Researcher: The target is an N-acetyltransferase from Pseudomonadota, and the binder is a 91-residue minibinder.

Target sequence: MTTPRITPPEDAIRHDDGERNGTFFVEREGRRVAELTYRMLGETALVDHTWVDPKLRGGKLAPKLVEAVVEWARHENRKISPACSYVRMVMDRHPDAYRDVRKP

Starting binder: SLEYTIRLIGRFYKERFRRKFPGISRREIDRRVDRLQDEFRRAAAPYVRYNERYGNNYQGVRDTPFHRARRQFLDDLDDLEDEFEAQARAQ

Modelled complex:
């Protein structure tokens, strides 16, 4: 049985929400091209890794991963501790935008 | 920076272990995590300047020596958690 693969809107973000950790990611043609990973402590997600395929860097993938984890954290009443440099830079540059979700 | 990330991950796991294993002393938890932080710092040291210079170009590249060292650090912390689980059962 083969599930038809409809090409989703480019850069659709998927989420593997594991017990102790999770991953937001983008695939193209069955290959991972971008990802953001985190590990859970209570209500806090320690975001420890953000990666984009070098051929696609400079586009919208990394910002979309940050949007996805932030929206998830808001919906689930969680906080983000930005251990990776990219997410920390984004949150440091826009402190008012992330005050509600960033772990103090 | 590499040092900032190491300290965040280490603090995160110390708090996790203190909550999960109240019967294991805080001194032992801190010592074991500090040791893994030091091991990662040493393993990553040859690659720190490369990552600082090129970090925005290939941040998160899975197969670099830096990323392999970070993976090992996270794996070692998972192994330590398993060790503490076994220790807690023996108490």
């Amino acid at each position: 049985m083969t599930t038809p693969r409809i090409t989703p809107p480019e850069d659709a973000i998927r989420h593997d929400d594991g017990e102790r950790n999770g991953t937001f990611f983008v695939e193209r043609e069955g290959r991972r091209v971008a990802e953001l990973t985190y590990r859970m402590l209570g209500e806090t997600a320690l975001v420890d890794h953000t990666w984009v395929d070098p051929k696609l860097r400079g586009g919208k993938l990394a910002p979309k991963l940050v949007e996805a984890v932030v929206e998830w954290a808001r919906h689930e009443n969680r906080k983000i501790s930005p251990a990776c440099s990219y997410v920390r830079m984004v949150m440091d540059r826009h402190p008012d935008a992330y005050r509600d979700v960033r772990k103090p | 920076s590499l040092e900032y990330t190491i300290r965040l991950i280490g603090r995160f796991y110390k708090e996790r272990f203190r909550r999960k294993f109240p019967g294991i002393s805080r001194r032992e938890i801190d010592r074991r995590v500090d040791r893994l932080q030091d091991e990662f710092r040493r393993a990553a040291a040859p690659y720190v300047r490369y990552n600082e210079r090129y970090g925005n170009n290939y941040q998160g590249v899975r197969d670099t020596p830096f990323h392999r060292a970070r993976r090992q650090f996270l794996d070692d912390l998972d192994d330590l958690e398993d060790e503490f689980e076994a220790q807690a059962r023996a108490q």

What does the site look like?

Modeller: It is mostly strands and loops, where the target's L41, L46 and W51 offer hydrophobic surface among charged residues such as R20, E35, R39, D48 and K103. All structures and outcomes here are predicted by a model, and none is measured.

Researcher: Take the start as the working design. What does D78A, in the binder's helix 5, do?

Modeller: It ranks about the same and is not kept. Alanine loses the salt bridge to target R39 and the pose shifts, so that bridge appears dispensable here.

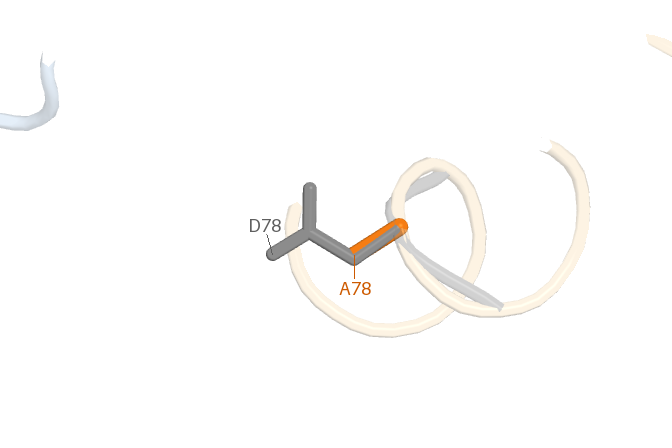
D78A, with the old side chain gray and the new orange; target residues are blue in close-ups, but none is near enough here. In every panel, a dashed line is a polar contact in that particular model; some don't hold up in repeat predictions, and the text doesn't count them.

Researcher: And G55E, in a loop?

Modeller: Computed binding holds level, so glycine stays. Neither residue makes steady contact with the target, though binder Y58 now rests against target Y86.

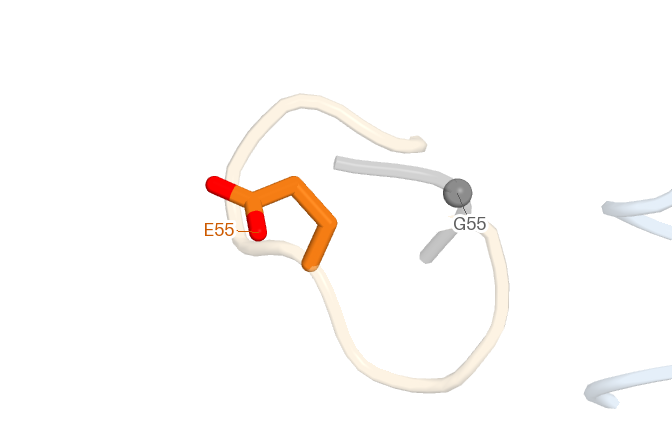
G55E, with no target residue close enough to draw.

Researcher: What about the loop swap V61F?

Modeller: The ranking hardly moves, and valine stays. Valine only grazes target W51; the larger ring also reaches target P54 and R57, but packs firmly against none of them.

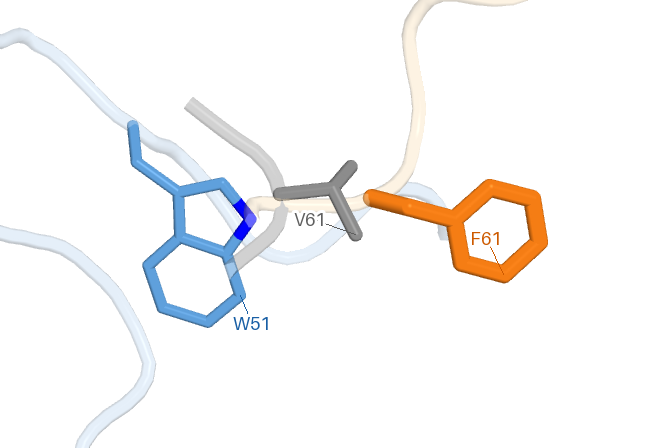
V61F beside target W51.

Researcher: How does Y13R fare in helix 1?

Modeller: It is expected to hurt and is dropped. Tyrosine packs against target R39 and hydrogen-bonds to it. Arginine might repel that residue, but the model cannot place this mutant reliably, so its contacts are unknown.

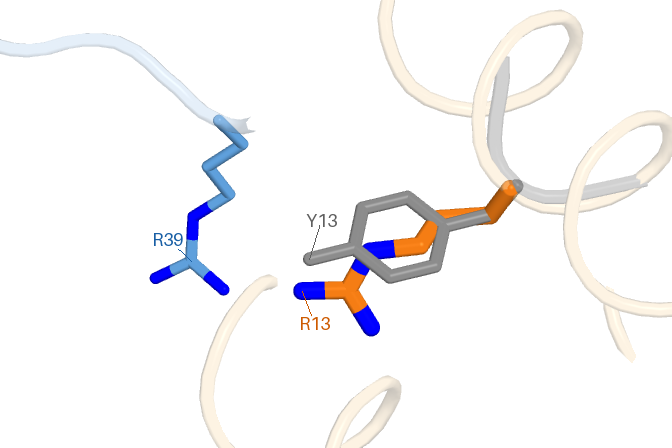
Y13R laid onto the earlier pose, beside target R39.

Researcher: What about R19L+R62L, in helix 1 and a loop?

Modeller: The pair ranks about level and is not kept. Position 19 loosens its contact with target L41, while position 62 trades a salt bridge with target E35 for packing against target W51. Losses and gains may offset each other.

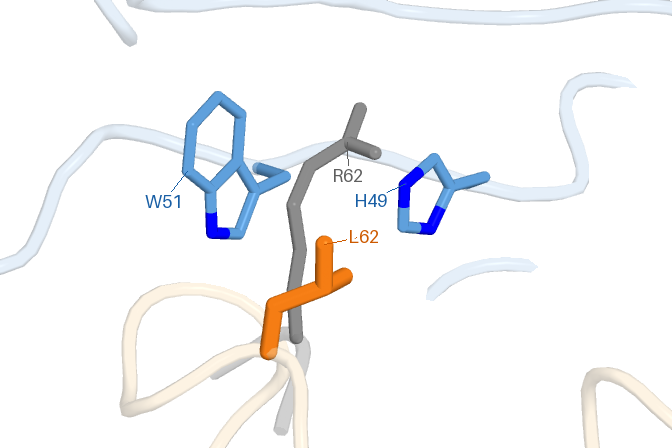
R62L beside target H49 and W51.

Researcher: And R16F, in helix 1?

Modeller: Computed binding goes up sharply, and this mutant becomes the working design. Arginine lay against target L41 and hydrogen-bonded to the target's M40 backbone, but sat near the like-charged target R20. Phenylalanine keeps only the L41 contact, so relief from repulsion and a better hydrophobic match plausibly explain the gain. The pose also shifts, bringing binder R62 against target R32 and binder R19 near the positive target K103.

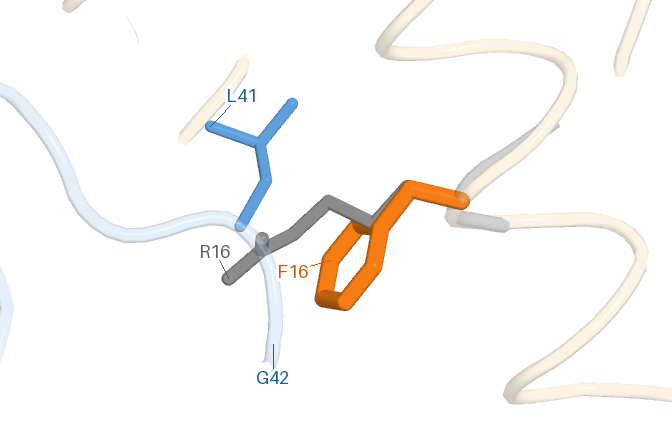
R16F beside target L41 and G42.

Researcher: What does G60M do in helix 4?

Modeller: It is expected to make little difference, so glycine stays. The backbone hydrogen bond to target W51 survives, and added packing against target R57 brings no evident benefit.

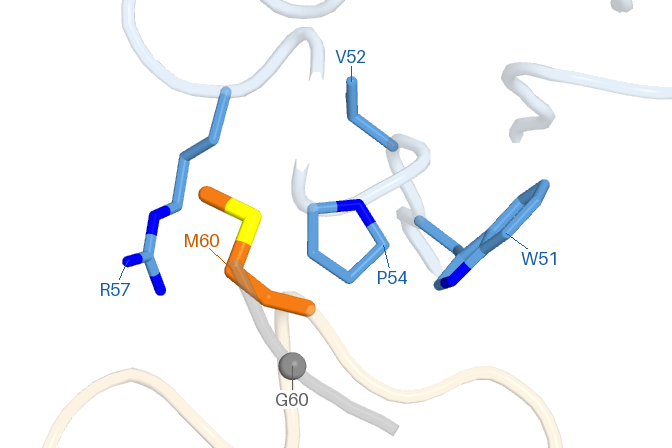
G60M among target W51, V52, P54 and R57.

Researcher: And R62P, in the loop that follows?

Modeller: This mutant is less likely to bind, by the model, and is dropped. Arginine, despite the like charge of target R32, packs against it and target W51 and pairs with target E35. Proline merely brushes W51. Since leucine was tolerated in the earlier pair, lost packing or a constrained backbone may matter more than the lost bridge.

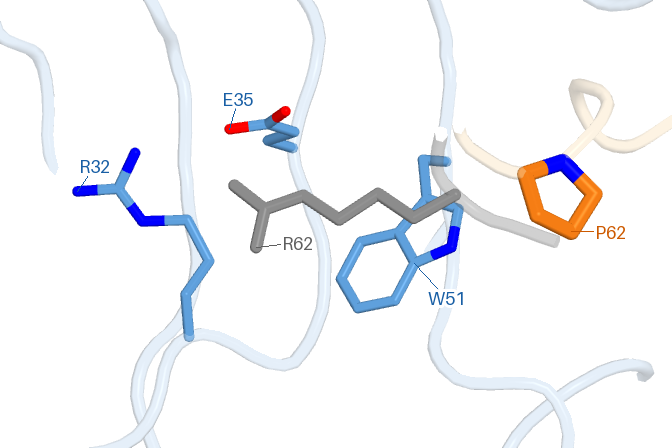
R62P beside target R32, E35 and W51.

Researcher: What about F16Y+R70Y, in helices 1 and 5?

Modeller: The pair ranks better and joins the working design. Position 16 still lies against target L41. Y70 keeps arginine's hydrogen bond to the target's D48 backbone and adds packing there, while binder L8 loses contact with target A83. The added packing may help, but neither swap can be credited alone.

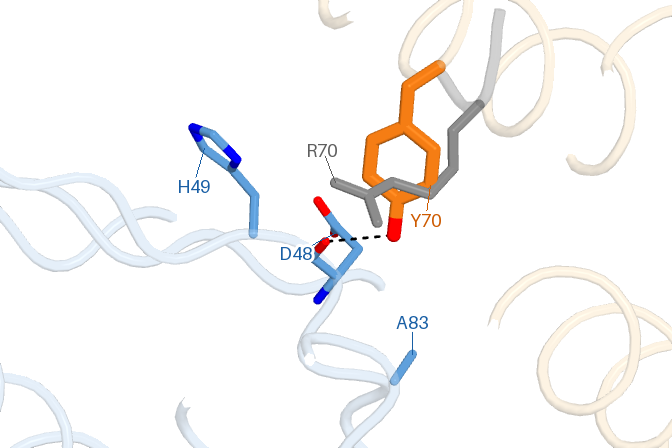
R70Y beside target D48, H49 and A83.

Researcher: How does G60A fare in helix 4?

Modeller: Computed binding goes down, so glycine stays. Its light contacts with target W51 and P54 disappear with alanine. Crowding is a doubtful explanation, since the larger methionine was tolerated.

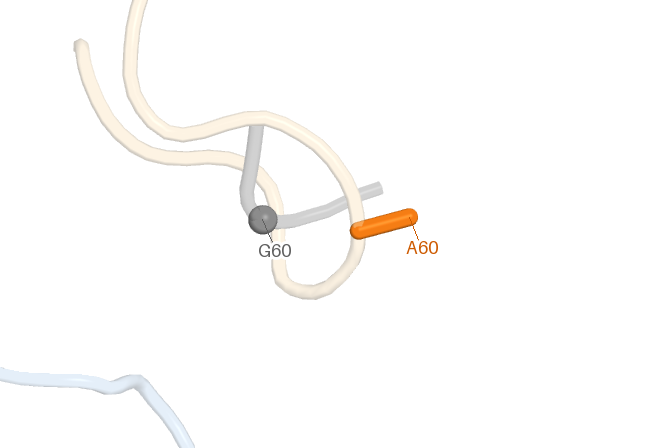
G60A, with no target residue close enough to draw.

Researcher: And H67Y, in helix 5?

Modeller: It ranks worse and is dropped. Both rings pack against target H49, so the contacts do not explain the loss.

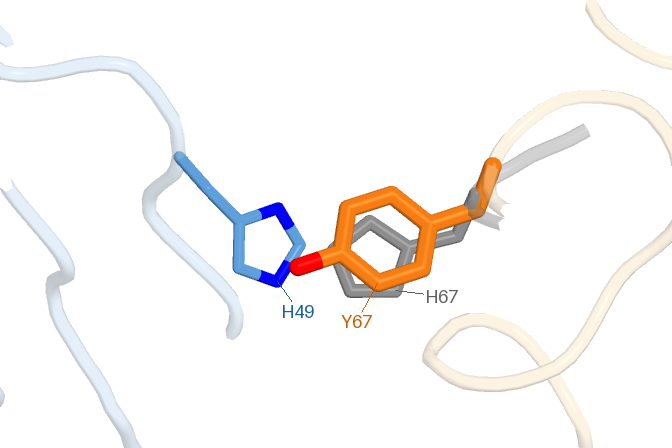
H67Y beside target H49.

Researcher: What does Y16V do in helix 1?

Modeller: This mutant is expected to be a far weaker binder, so tyrosine stays. Valine still meets target L41 and binder L8 regains target A83, but a backbone hydrogen bond between binder D78 and target R20 is lost. A short, beta-branched side chain may cover L41 less well and suit the helix poorly.

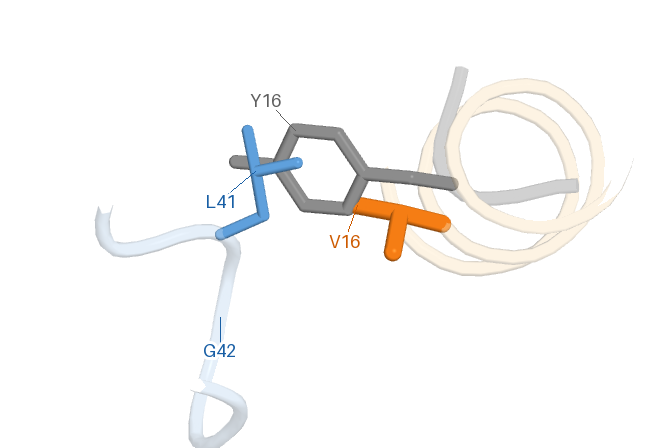
Y16V beside target L41 and G42.

Researcher: And F12E, one turn earlier?

Modeller: It is expected to help and enters the working design. Like phenylalanine, glutamate packs against target L46 and S81, but it also hydrogen-bonds to S81 and forms a salt bridge with target K103. Binder E15 pairs with K103 too, and binder L8 and I9 gain target A83 and L46, respectively. This partly polar patch may suit a slimmer side chain.

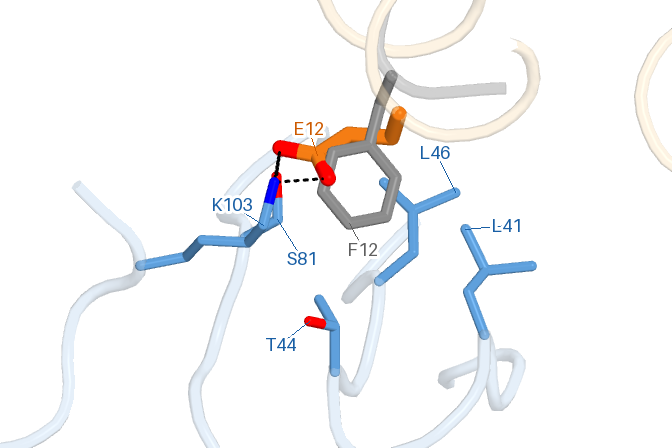
F12E among target L41, T44, L46, S81 and K103.

Researcher: What about Y16L?

Modeller: Computed binding is about unchanged, and tyrosine stays. Leucine gives up target G42 but holds target L41, suggesting that an aromatic ring is optional here.

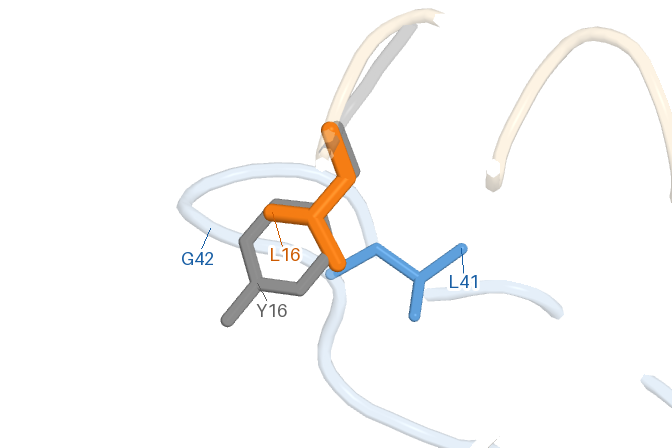
Y16L beside target L41 and G42.

Researcher: How about G60Q+E81Y, in helices 4 and 5?

Modeller: The pair ranks about the same and is not kept. Position 60's backbone hydrogen bond moves from target W51 to R57, and position 81 exchanges its salt bridge with target R20 for packing. Binder Q59 gains a hydrogen bond to target S85, while binder R71 nears the like-charged target R39. These changes may cancel out.

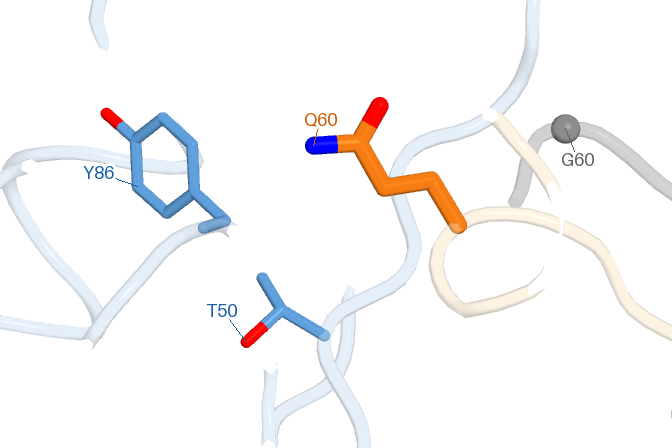
G60Q beside target T50 and Y86.

Researcher: And Y16H, back in helix 1?

Modeller: It is about as likely to bind, by the model, so tyrosine stays. Histidine packs against target L41 and hydrogen-bonds to the target's G42 backbone, while binder H67 loses target H49. A smaller, polar ring seems adequate.

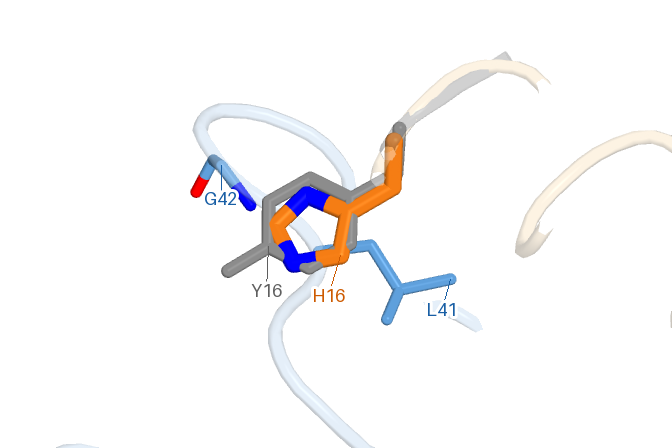
Y16H beside target L41 and G42.

Researcher: What does Y16N+L74E do, in helices 1 and 5?

Modeller: It is expected to hurt and is dropped. Asparagine makes the same contacts as histidine. L74 packed against target R39 and D48, with a backbone hydrogen bond to R39; glutamate loses these and puts a negative charge near D48. Binder L8 gains target P82, and binder H67 loses target H49. Repulsion from D48 is a plausible cause, though neither swap is isolated.

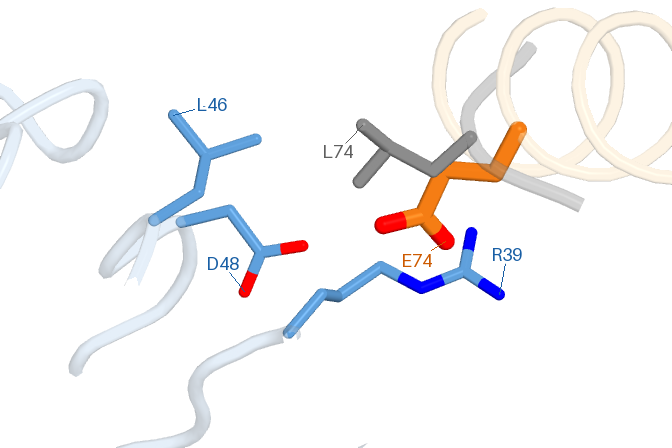
L74E beside target R39, L46 and D48.

Researcher: And Y13V, in helix 1?

Modeller: Computed binding goes down steeply, so tyrosine stays. Both residues contact target L41, but binder L74 loses its backbone hydrogen bond with target R39, and binder E81 its salt bridge with target R20. Tyrosine's bulk may help position helix 5.

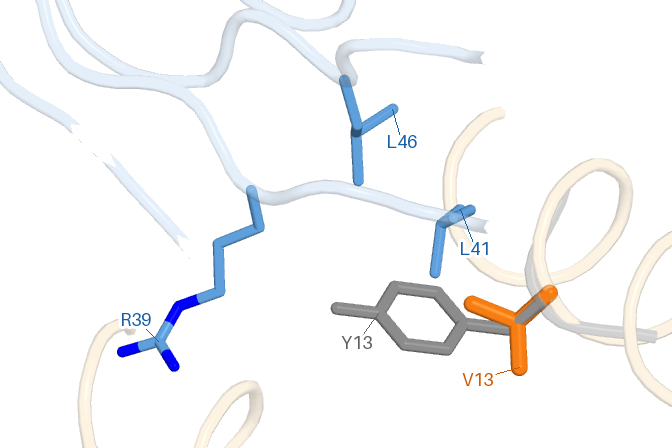
Y13V beside target R39, L41 and L46.

Researcher: What about E12A, next door?

Modeller: It ranks about level, and glutamate stays. Alanine only skims target L41, L46 and S81, without the hydrogen bond or salt bridge. Binder L8 gains target P82, and binder H67 loses target H49. F12E may therefore owe more to removing phenylalanine than to adding a charge.

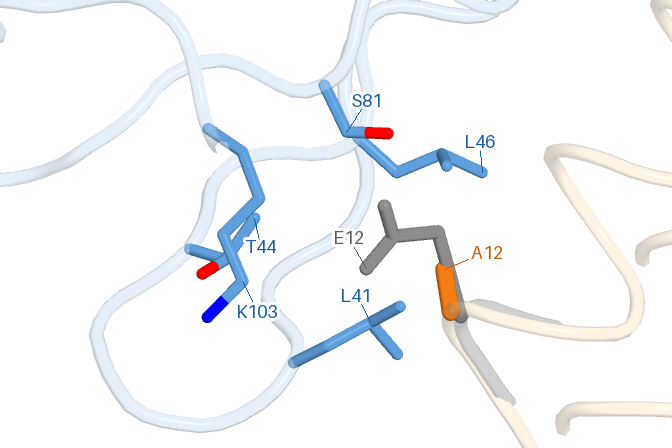
E12A among target L41, T44, L46, S81 and K103.

Researcher: Which design comes out best overall?

Modeller: The working design carrying F12E+R16Y+R70Y relative to the start. It ranks far better than the start, and its predicted interface is confident.

Final binder: SLEYTIRLIGREYKEYFRRKFPGISRREIDRRVDRLQDEFRRAAAPYVRYNERYGNNYQGVRDTPFHRAYRQFLDDLDDLEDEFEAQARAQ

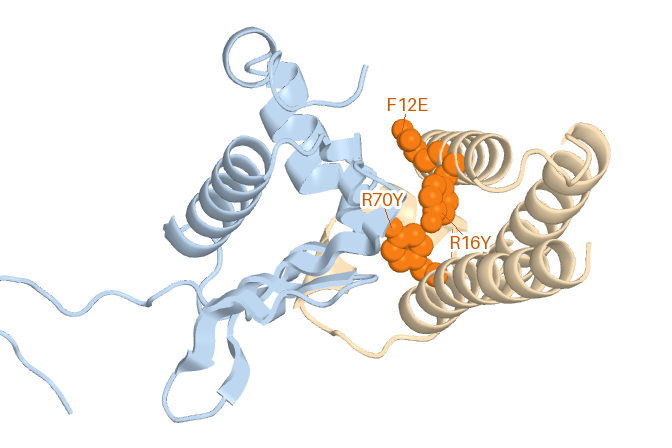
The final complex, with the target pale blue, the binder pale orange and side chains that differ from the start as orange spheres.

Researcher: What does this target want from a binder?

Modeller: On helix 1, the predictions favor covering target L41 with tyrosine at binder position 13 and an aromatic residue, leucine or histidine at 16. At 12, beside target L46 and S81, they favor glutamate or alanine over phenylalanine.

Around target W51, they support keeping binder G60 and R62, though some alternatives are tolerated. On helix 5, they favor H67 against target H49, and L74 and Y70 against target D48, with Y70 assessed only alongside F16Y. That helix's acidic residues pair with target R20 and R39, although not every bridge appears necessary.

The predictions argue against arginine or valine at binder positions 13 and 16, alanine at 60, proline at 62, tyrosine at 67 and, less certainly, glutamate at 74.